The target is a bacterial DUF192 domain-containing protein: MLLILVPALCGCASDDYPAAATSTVSSSLPQKVVFRSAGGDTVLTVEVADTSAGRARGLMGRTSLDAENGMIFVWQLPVREEFWMKDTLIPLSIAFISVDGAIIDIQDMEPETVISHVPPQPYIMAIEANQGYFEQHGIRIGDRAELTGGA

The starting design is a 69-residue minibinder: MERYAEAVLELLERGYFGEDEAYEVLVRLYELYRRNRGDSAADREFGERLLSAIEEYYYRYERRRRRYQ

Co-folded model of the target and the binder:
Amino acid sequence: MLLILVPALCGCASDDYPAAATSTVSSSLPQKVVFRSAGGDTVLTVEVADTSAGRARGLMGRTSLDAENGMIFVWQLPVREEFWMKDTLIPLSIAFISVDGAIIDIQDMEPETVISHVPPQPYIMAIEANQGYFEQHGIRIGDRAELTGGA
Amino acid sequence: MERYAEAVLELLERGYFGEDEAYEVLVRLYELYRRNRGDSAADREFGERLLSAIEEYYYRYERRRRRYQ
Repeated sequence: MLLILVPALCGCASDDYPAAATSTVSSSLPQKVVFRSAGGDTVLTVEVADTSAGRARGLMGRTSLDAENGMIFVWQLPVREEFWMKDTLIPLSIAFISVDGAIIDIQDMEPETVISHVPPQPYIMAIEANQGYFEQHGIRIGDRAELTGGA
Repeated sequence: MERYAEAVLELLERGYFGEDEAYEVLVRLYELYRRNRGDSAADREFGERLLSAIEEYYYRYERRRRRYQ
């Protein structure tokens, strides 16, 4: 019983100095994703959504997103959560990333729609960028994506 | 894989934990699985069981999930 009830707050303390966060990297916000493709590496500067509320908000209400900026959604476990564009005003593409760091699906999403977007397999990260970003940079299913600290 | 991790996963599979406890147990088991990074047949088998348990958890509780944007 006690062994299983990990206090939410103590999670931070356990190992902890959140060395898992690679504390030596930083204060670096924003962070970056590196996509590793046959044609070379591409870098996207990302905001990180790592809480349920932050992920639900996402890019809602944004009227623009710089061409080399995006958002990464991060979970602690593989998930089958759905995305939609109900209150999102700009066209986006989303890449879904497996636990192994591979892109398993890429979907275009139209503004202000309520169609569910979900890949056919569980994923642990999702990356939103302006619609067409992945195609423009030759980023495809099977390529690798890695969240890194800023540099 | 640690034999305690297998015992805890079995308890979870049998429904001994409520929704919030099951989530925290799954997170802990997944962290242990990743840290061990073993590629033995036993470790792969444990990982497959763990991923199945995670999927069953979400299937059972999926209607409580938010949609994200």

The site on the target includes a short helix around Arg55, a stretch from Trp75 to Thr88 that mixes hydrophobic and charged side chains, and a loop bearing Val99 and Asp100. All structures and binding outcomes here are computational estimates, and none has been measured. Each step edits the incumbent, the best design so far, and is judged against it.

The first step is Y58N, in the binder's third helix. The starting design cannot be placed reliably on the target, so Tyr58 has no known partners. The variant ranks better and becomes the incumbent. Asn58 hydrogen-bonds to the backbone of target Pro78, and its short amide may fit where a bulky ring does not.

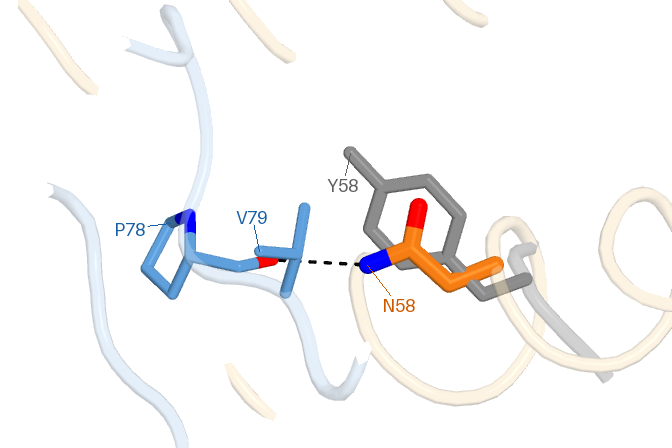
Y58N beside target Pro78 and Val79, with the old binder overlaid on the new pose, the old side chain gray, the new one orange and target residues blue. Throughout, dashed lines are the polar contacts of just the one model drawn; the text goes by what most predictions agree on, which may be fewer bonds.

Next come G15I, in a loop, and E19M, in the second helix. Neither original residue contacts the target consistently. Predicted affinity decreases, and both edits are dropped. The model no longer settles on a binding arrangement. Lost glycine flexibility or added exposed hydrophobic surface could be responsible, but the contacts offer no explanation.

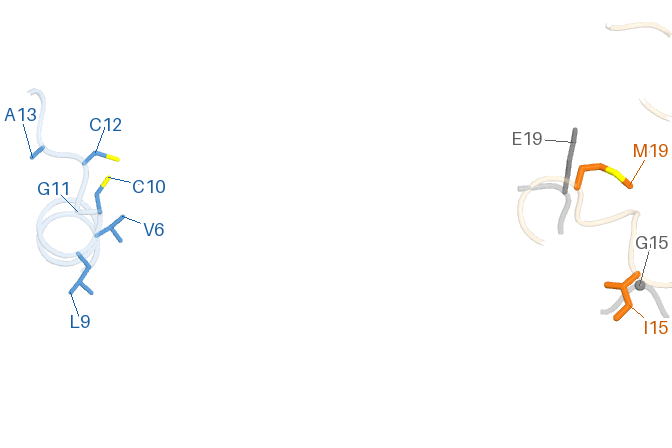
G15I and E19M, with target Val6 and Leu9 through Ala13.

E55D and Y68L follow. Glu55, in the third helix, forms a salt bridge with target Arg80. Tyr68, in the binder's tail, lies against target Ser52, Arg55, Ala56, Trp75, Glu81 and Phe83, and pairs its backbone with Glu82 and Trp84. This design ranks better, so both edits stay. Asp55 keeps the bridge and also rests against Arg80. Leu68 gives up Ser52 and Ala56 but retains the other contacts, while binder Arg67 loses a salt bridge to target Glu82. Leucine may suit this partly aromatic pocket, though neither edit is tested alone.

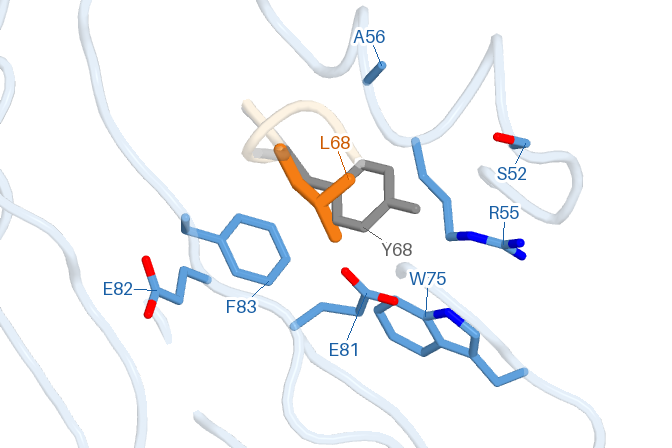
Y68L among target Ser52, Arg55, Ala56, Trp75 and Glu81 through Phe83.

The next step combines Y23R and L68R. Tyr23, in the second helix, hydrogen-bonds to target Gln76 and leans on Leu77, while Leu68 occupies the pocket. Predicted affinity falls sharply, and the incumbent stands. Arg23 keeps the hydrogen bond, but Arg68 finds no lasting partner. The binder shifts, and its Arg67 loses target Glu82, Trp84 and Val114. A likely cause is the positive charge aimed at a pocket lined by target Trp75, Phe83 and Arg55.

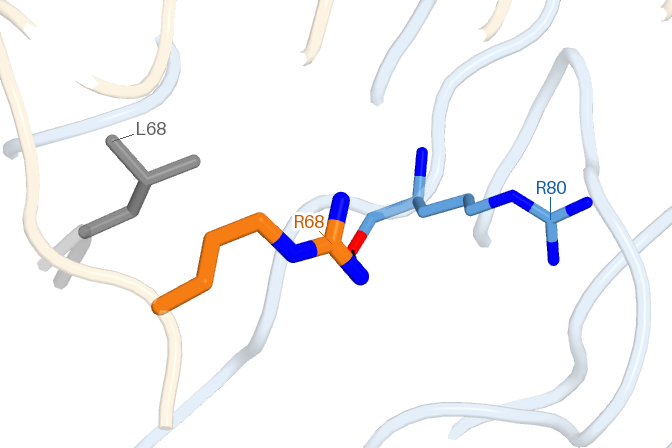
L68R with target Arg80, the old binder overlaid on the new pose.

V27T alters a second-helix valine that sits against target Leu77. The variant ranks worse and is discarded. Thr27 only grazes target Gln76 and Leu77, and the binder moves. Threonine is nearly valine's shape, so putting a hydroxyl in place of a methyl probably spoils a hydrophobic contact.

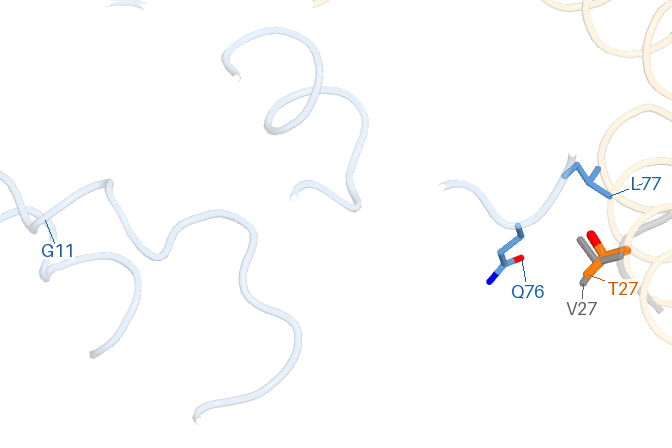
V27T near target Gly11, Gln76 and Leu77.

Y23Q, R35D and L68R then arrive together. Tyr23 touches target Gln76 and Leu77, Arg35 in the same helix has no regular partner, and Leu68 fills its pocket. The result ranks far worse, and nothing is kept. No reliable placement remains to inspect. Arg68 is again a suspect, although the other edits may contribute.

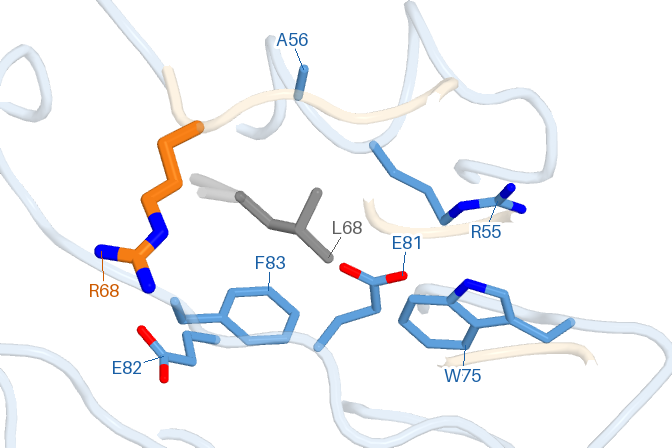
L68R overlaid on the earlier design's pose, with target Arg55, Ala56, Trp75 and Glu81 through Phe83.

The following step makes R28A and Y30V in the second helix and R67M in the tail. Arg28 has no stable target contact, and Tyr30 covers target Leu77, Pro78 and Val99. Arg67 lies along target Glu82 and Trp84, hydrogen-bonding to Ser116 and the Val114 backbone. Predicted affinity increases, and all three edits carry forward. Ala28 stays clear of the target, Val30 touches only Leu77, and Met67 nestles against Glu82, Phe83, Trp84 and Ser116. Binder Tyr33 now reaches target Val99 and Asp100, binder Arg37 hydrogen-bonds to the Asp100 backbone, and a close approach between binder Glu62 and target Glu81, both negative, disappears. The smaller valine may let the helix settle, and methionine may suit the aromatic surface, but the credit cannot be divided.

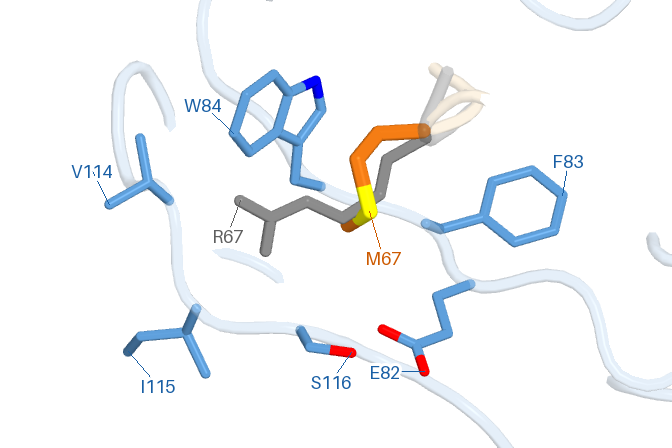
R67M with target Glu82 through Trp84 and Val114 through Ser116.

R34M and L68H change second-helix Arg34, which rests on target Val99 and Ile124, and the pocket residue Leu68. The design drops far below the incumbent and is set aside. Met34 preserves its predecessor's contacts, but His68 makes no persistent ones, and the binder docks differently. This suggests the pocket disfavors a polar ring as well as a charge.

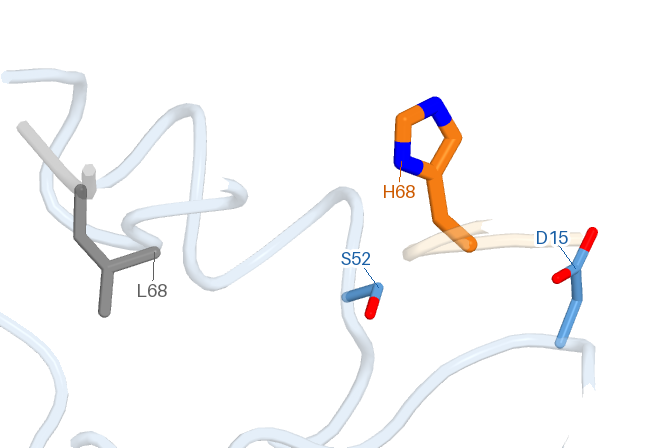
L68H with target Asp15 and Ser52, the old binder overlaid on the new pose.

R37Y acts on the loop after the second helix. Arg37 lies against target Asp100, forming a salt bridge and a backbone hydrogen bond, though it is also near the like-charged target Arg144. Predicted affinity decreases, so arginine stays. Tyr37 merely rests on Asp100. Losing the polar interactions seems to cost more here than is gained by removing the repulsion.

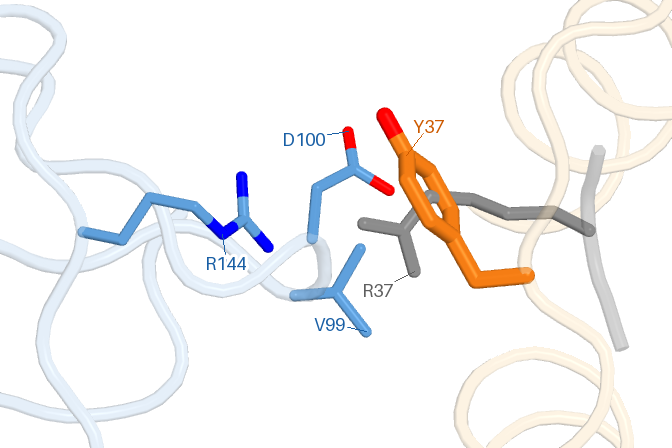
R37Y beside target Val99, Asp100 and Arg144.

Q69L replaces the binder's C-terminal residue. Gln69 pairs its backbone with target Arg55, contacts Met60, Trp84 and Asp87, and hydrogen-bonds to the Asp87 backbone and to both backbone and side chain of Thr88. The edit ranks worse and is not kept. Leu69 lies against target Arg57, Met60, Trp84 and Lys86 without those hydrogen bonds, and binder Met67 loses target Phe83. The glutamine amide probably fastens the tail in a way that hydrophobic contact cannot.

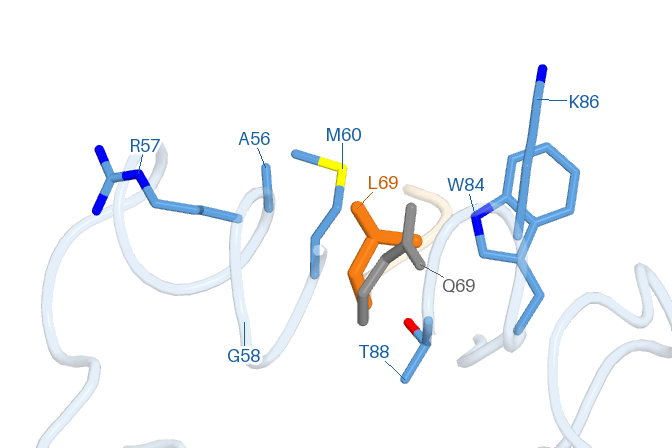
Q69L among target Ala56 through Gly58, Met60, Trp84, Lys86 and Thr88.

D55E, M67R and L68R are applied next. Asp55 bridges to target Arg80, Met67 covers the surface around Trp84, and Leu68 sits between Trp75 and Phe83. The combination ranks worse, leaving the incumbent in place. Glu55 keeps the bridge and adds target Pro122, but both arginines only brush the target, and binder Gln69 loses its hold on target Arg55 and Asp87. Glu55 and Arg67 have both appeared in earlier incumbents, which points toward Arg68 as the main cause of the loosened tail.

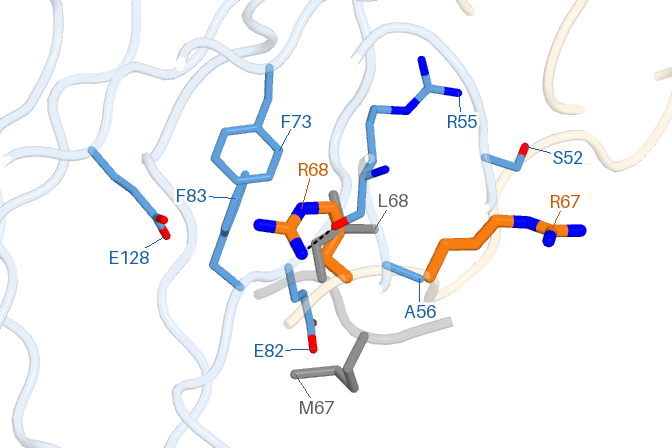
M67R and L68R with target Ser52, Arg55, Ala56, Phe73, Glu82, Phe83 and Glu128.

Another step pairs L26G with R37Q. Leu26, in the second helix, contacts target Leu77, and Arg37 engages Asp100. Predicted affinity is essentially unchanged, and the incumbent is retained. Gly26 scarcely reaches Leu77 and Gln37 only leans on Asp100, but binder Tyr57 now meets target Leu77. That contact may offset the losses, and it appears that Arg37's salt bridge is not indispensable.

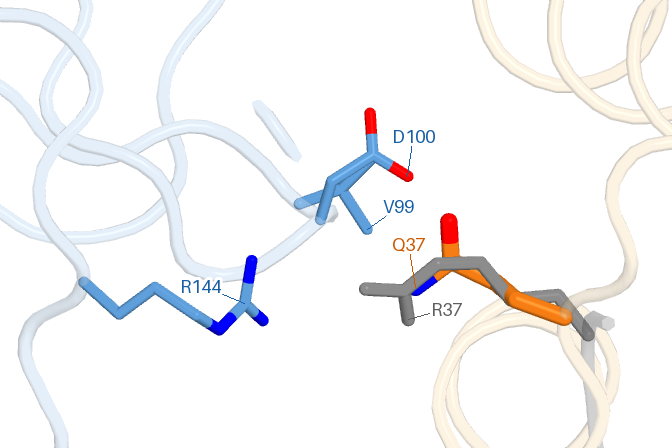
R37Q beside target Val99, Asp100 and Arg144.

Y33H and R66Q come next. Tyr33, in the second helix, lies on target Val99 and Asp100 and hydrogen-bonds to the latter, while Arg66 in the tail touches target Ala56. The pair ranks worse and is dropped. His33 retains only the hydrogen bond, and Gln66 trades Ala56 for a hydrogen bond to target Ser52. Both side chains are smaller, so lost nonpolar contact is a plausible cause.

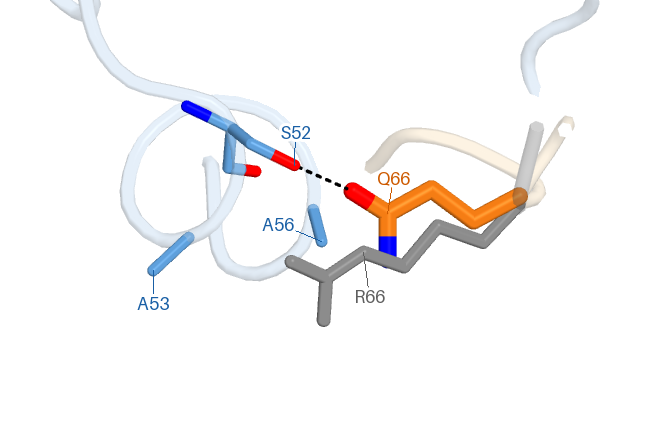
R66Q near target Ser52, Ala53 and Ala56.

Y23R returns, this time with L51V. Tyr23 engages target Gln76 and Leu77, and Leu51, in the third helix, rests on target Pro78. Predicted affinity increases, making this the new incumbent. Arg23 preserves both contacts, its long chain lying on Leu77, while Val51 meets target Pro122 instead of Pro78. The contacts do not reveal which edit helps. Arginine is evidently tolerated at 23, strengthening the inference that L68R caused the earlier drop when the two were paired.

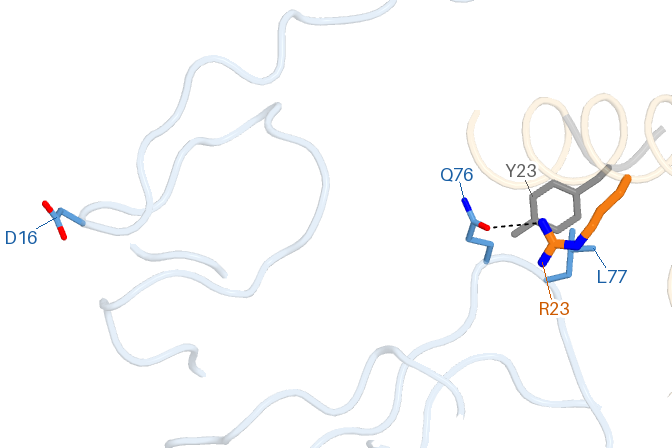
Y23R with target Asp16, Gln76 and Leu77.

V8I and A22E edit the first and second helices. Val8 touches target Leu3, and Ala22 has no consistent partner. The variant ranks about level with the incumbent and is not adopted. Neither Ile8 nor Glu22 holds a target contact, suggesting that the Leu3 interaction contributes little.

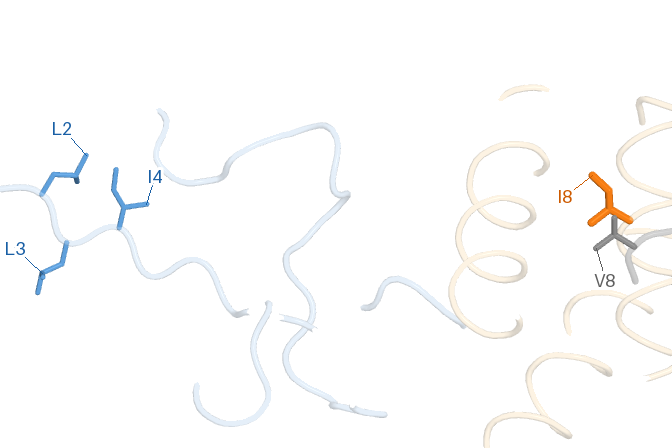
V8I near target Leu2, Leu3 and Ile4.

F17Y, R23Y and R37H are then combined. Phe17, in a loop, makes no steady contact, Arg23 meets target Gln76 and Leu77, and Arg37 pairs with Asp100. The design ranks worse, so the incumbent holds. Tyr17 gains no partner and Tyr23 keeps the same ones, but His37 hardly reaches Asp100, and binder Met67 loses target Phe83. The weakened Asp100 contact may matter, though the other edits cannot be excluded.

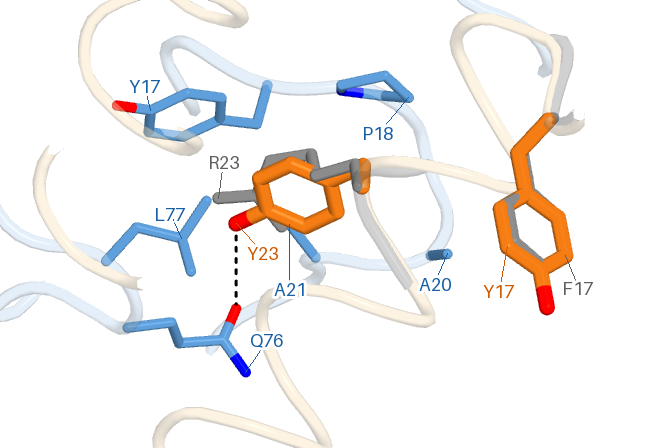
F17Y and R23Y with target Tyr17, Pro18, Ala20, Ala21, Gln76 and Leu77, the old binder overlaid on the new pose.

The best design overall carries Y23R, R28A, Y30V, L51V, E55D, Y58N, R67M and Y68L. It ranks far above the start, and its interface is predicted with confidence: MERYAEAVLELLERGYFGEDEAREVLVALVELYRRNRGDSAADREFGERLVSAIDEYNYRYERRRRMLQ

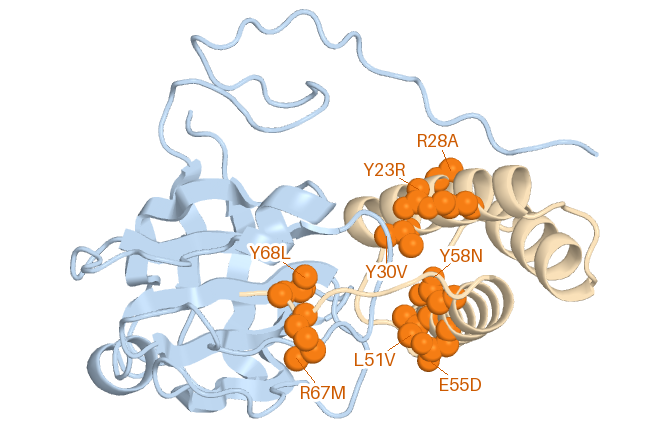
The whole final complex, with the target pale blue, the binder pale orange and side chains that differ from the start as orange spheres.

The predictions favor a binder whose tail lies snugly along target Glu82 through Trp84. That means leucine at binder position 68 for the Trp75 and Phe83 pocket, glutamine at 69 for hydrogen bonds to Asp87 and Thr88, and perhaps methionine at 67. They also favor nonpolar cover for target Leu77, particularly from binder Val27, with Val30 nearby. Around these contacts, the best design places Arg23 at target Gln76, Asn58 at the Pro78 backbone, Asp55 at Arg80, and Tyr33 and Arg37 at Asp100. The changes to avoid, by these predictions, are arginine or histidine at 68, leucine at 69, threonine at 27 and tyrosine at 37.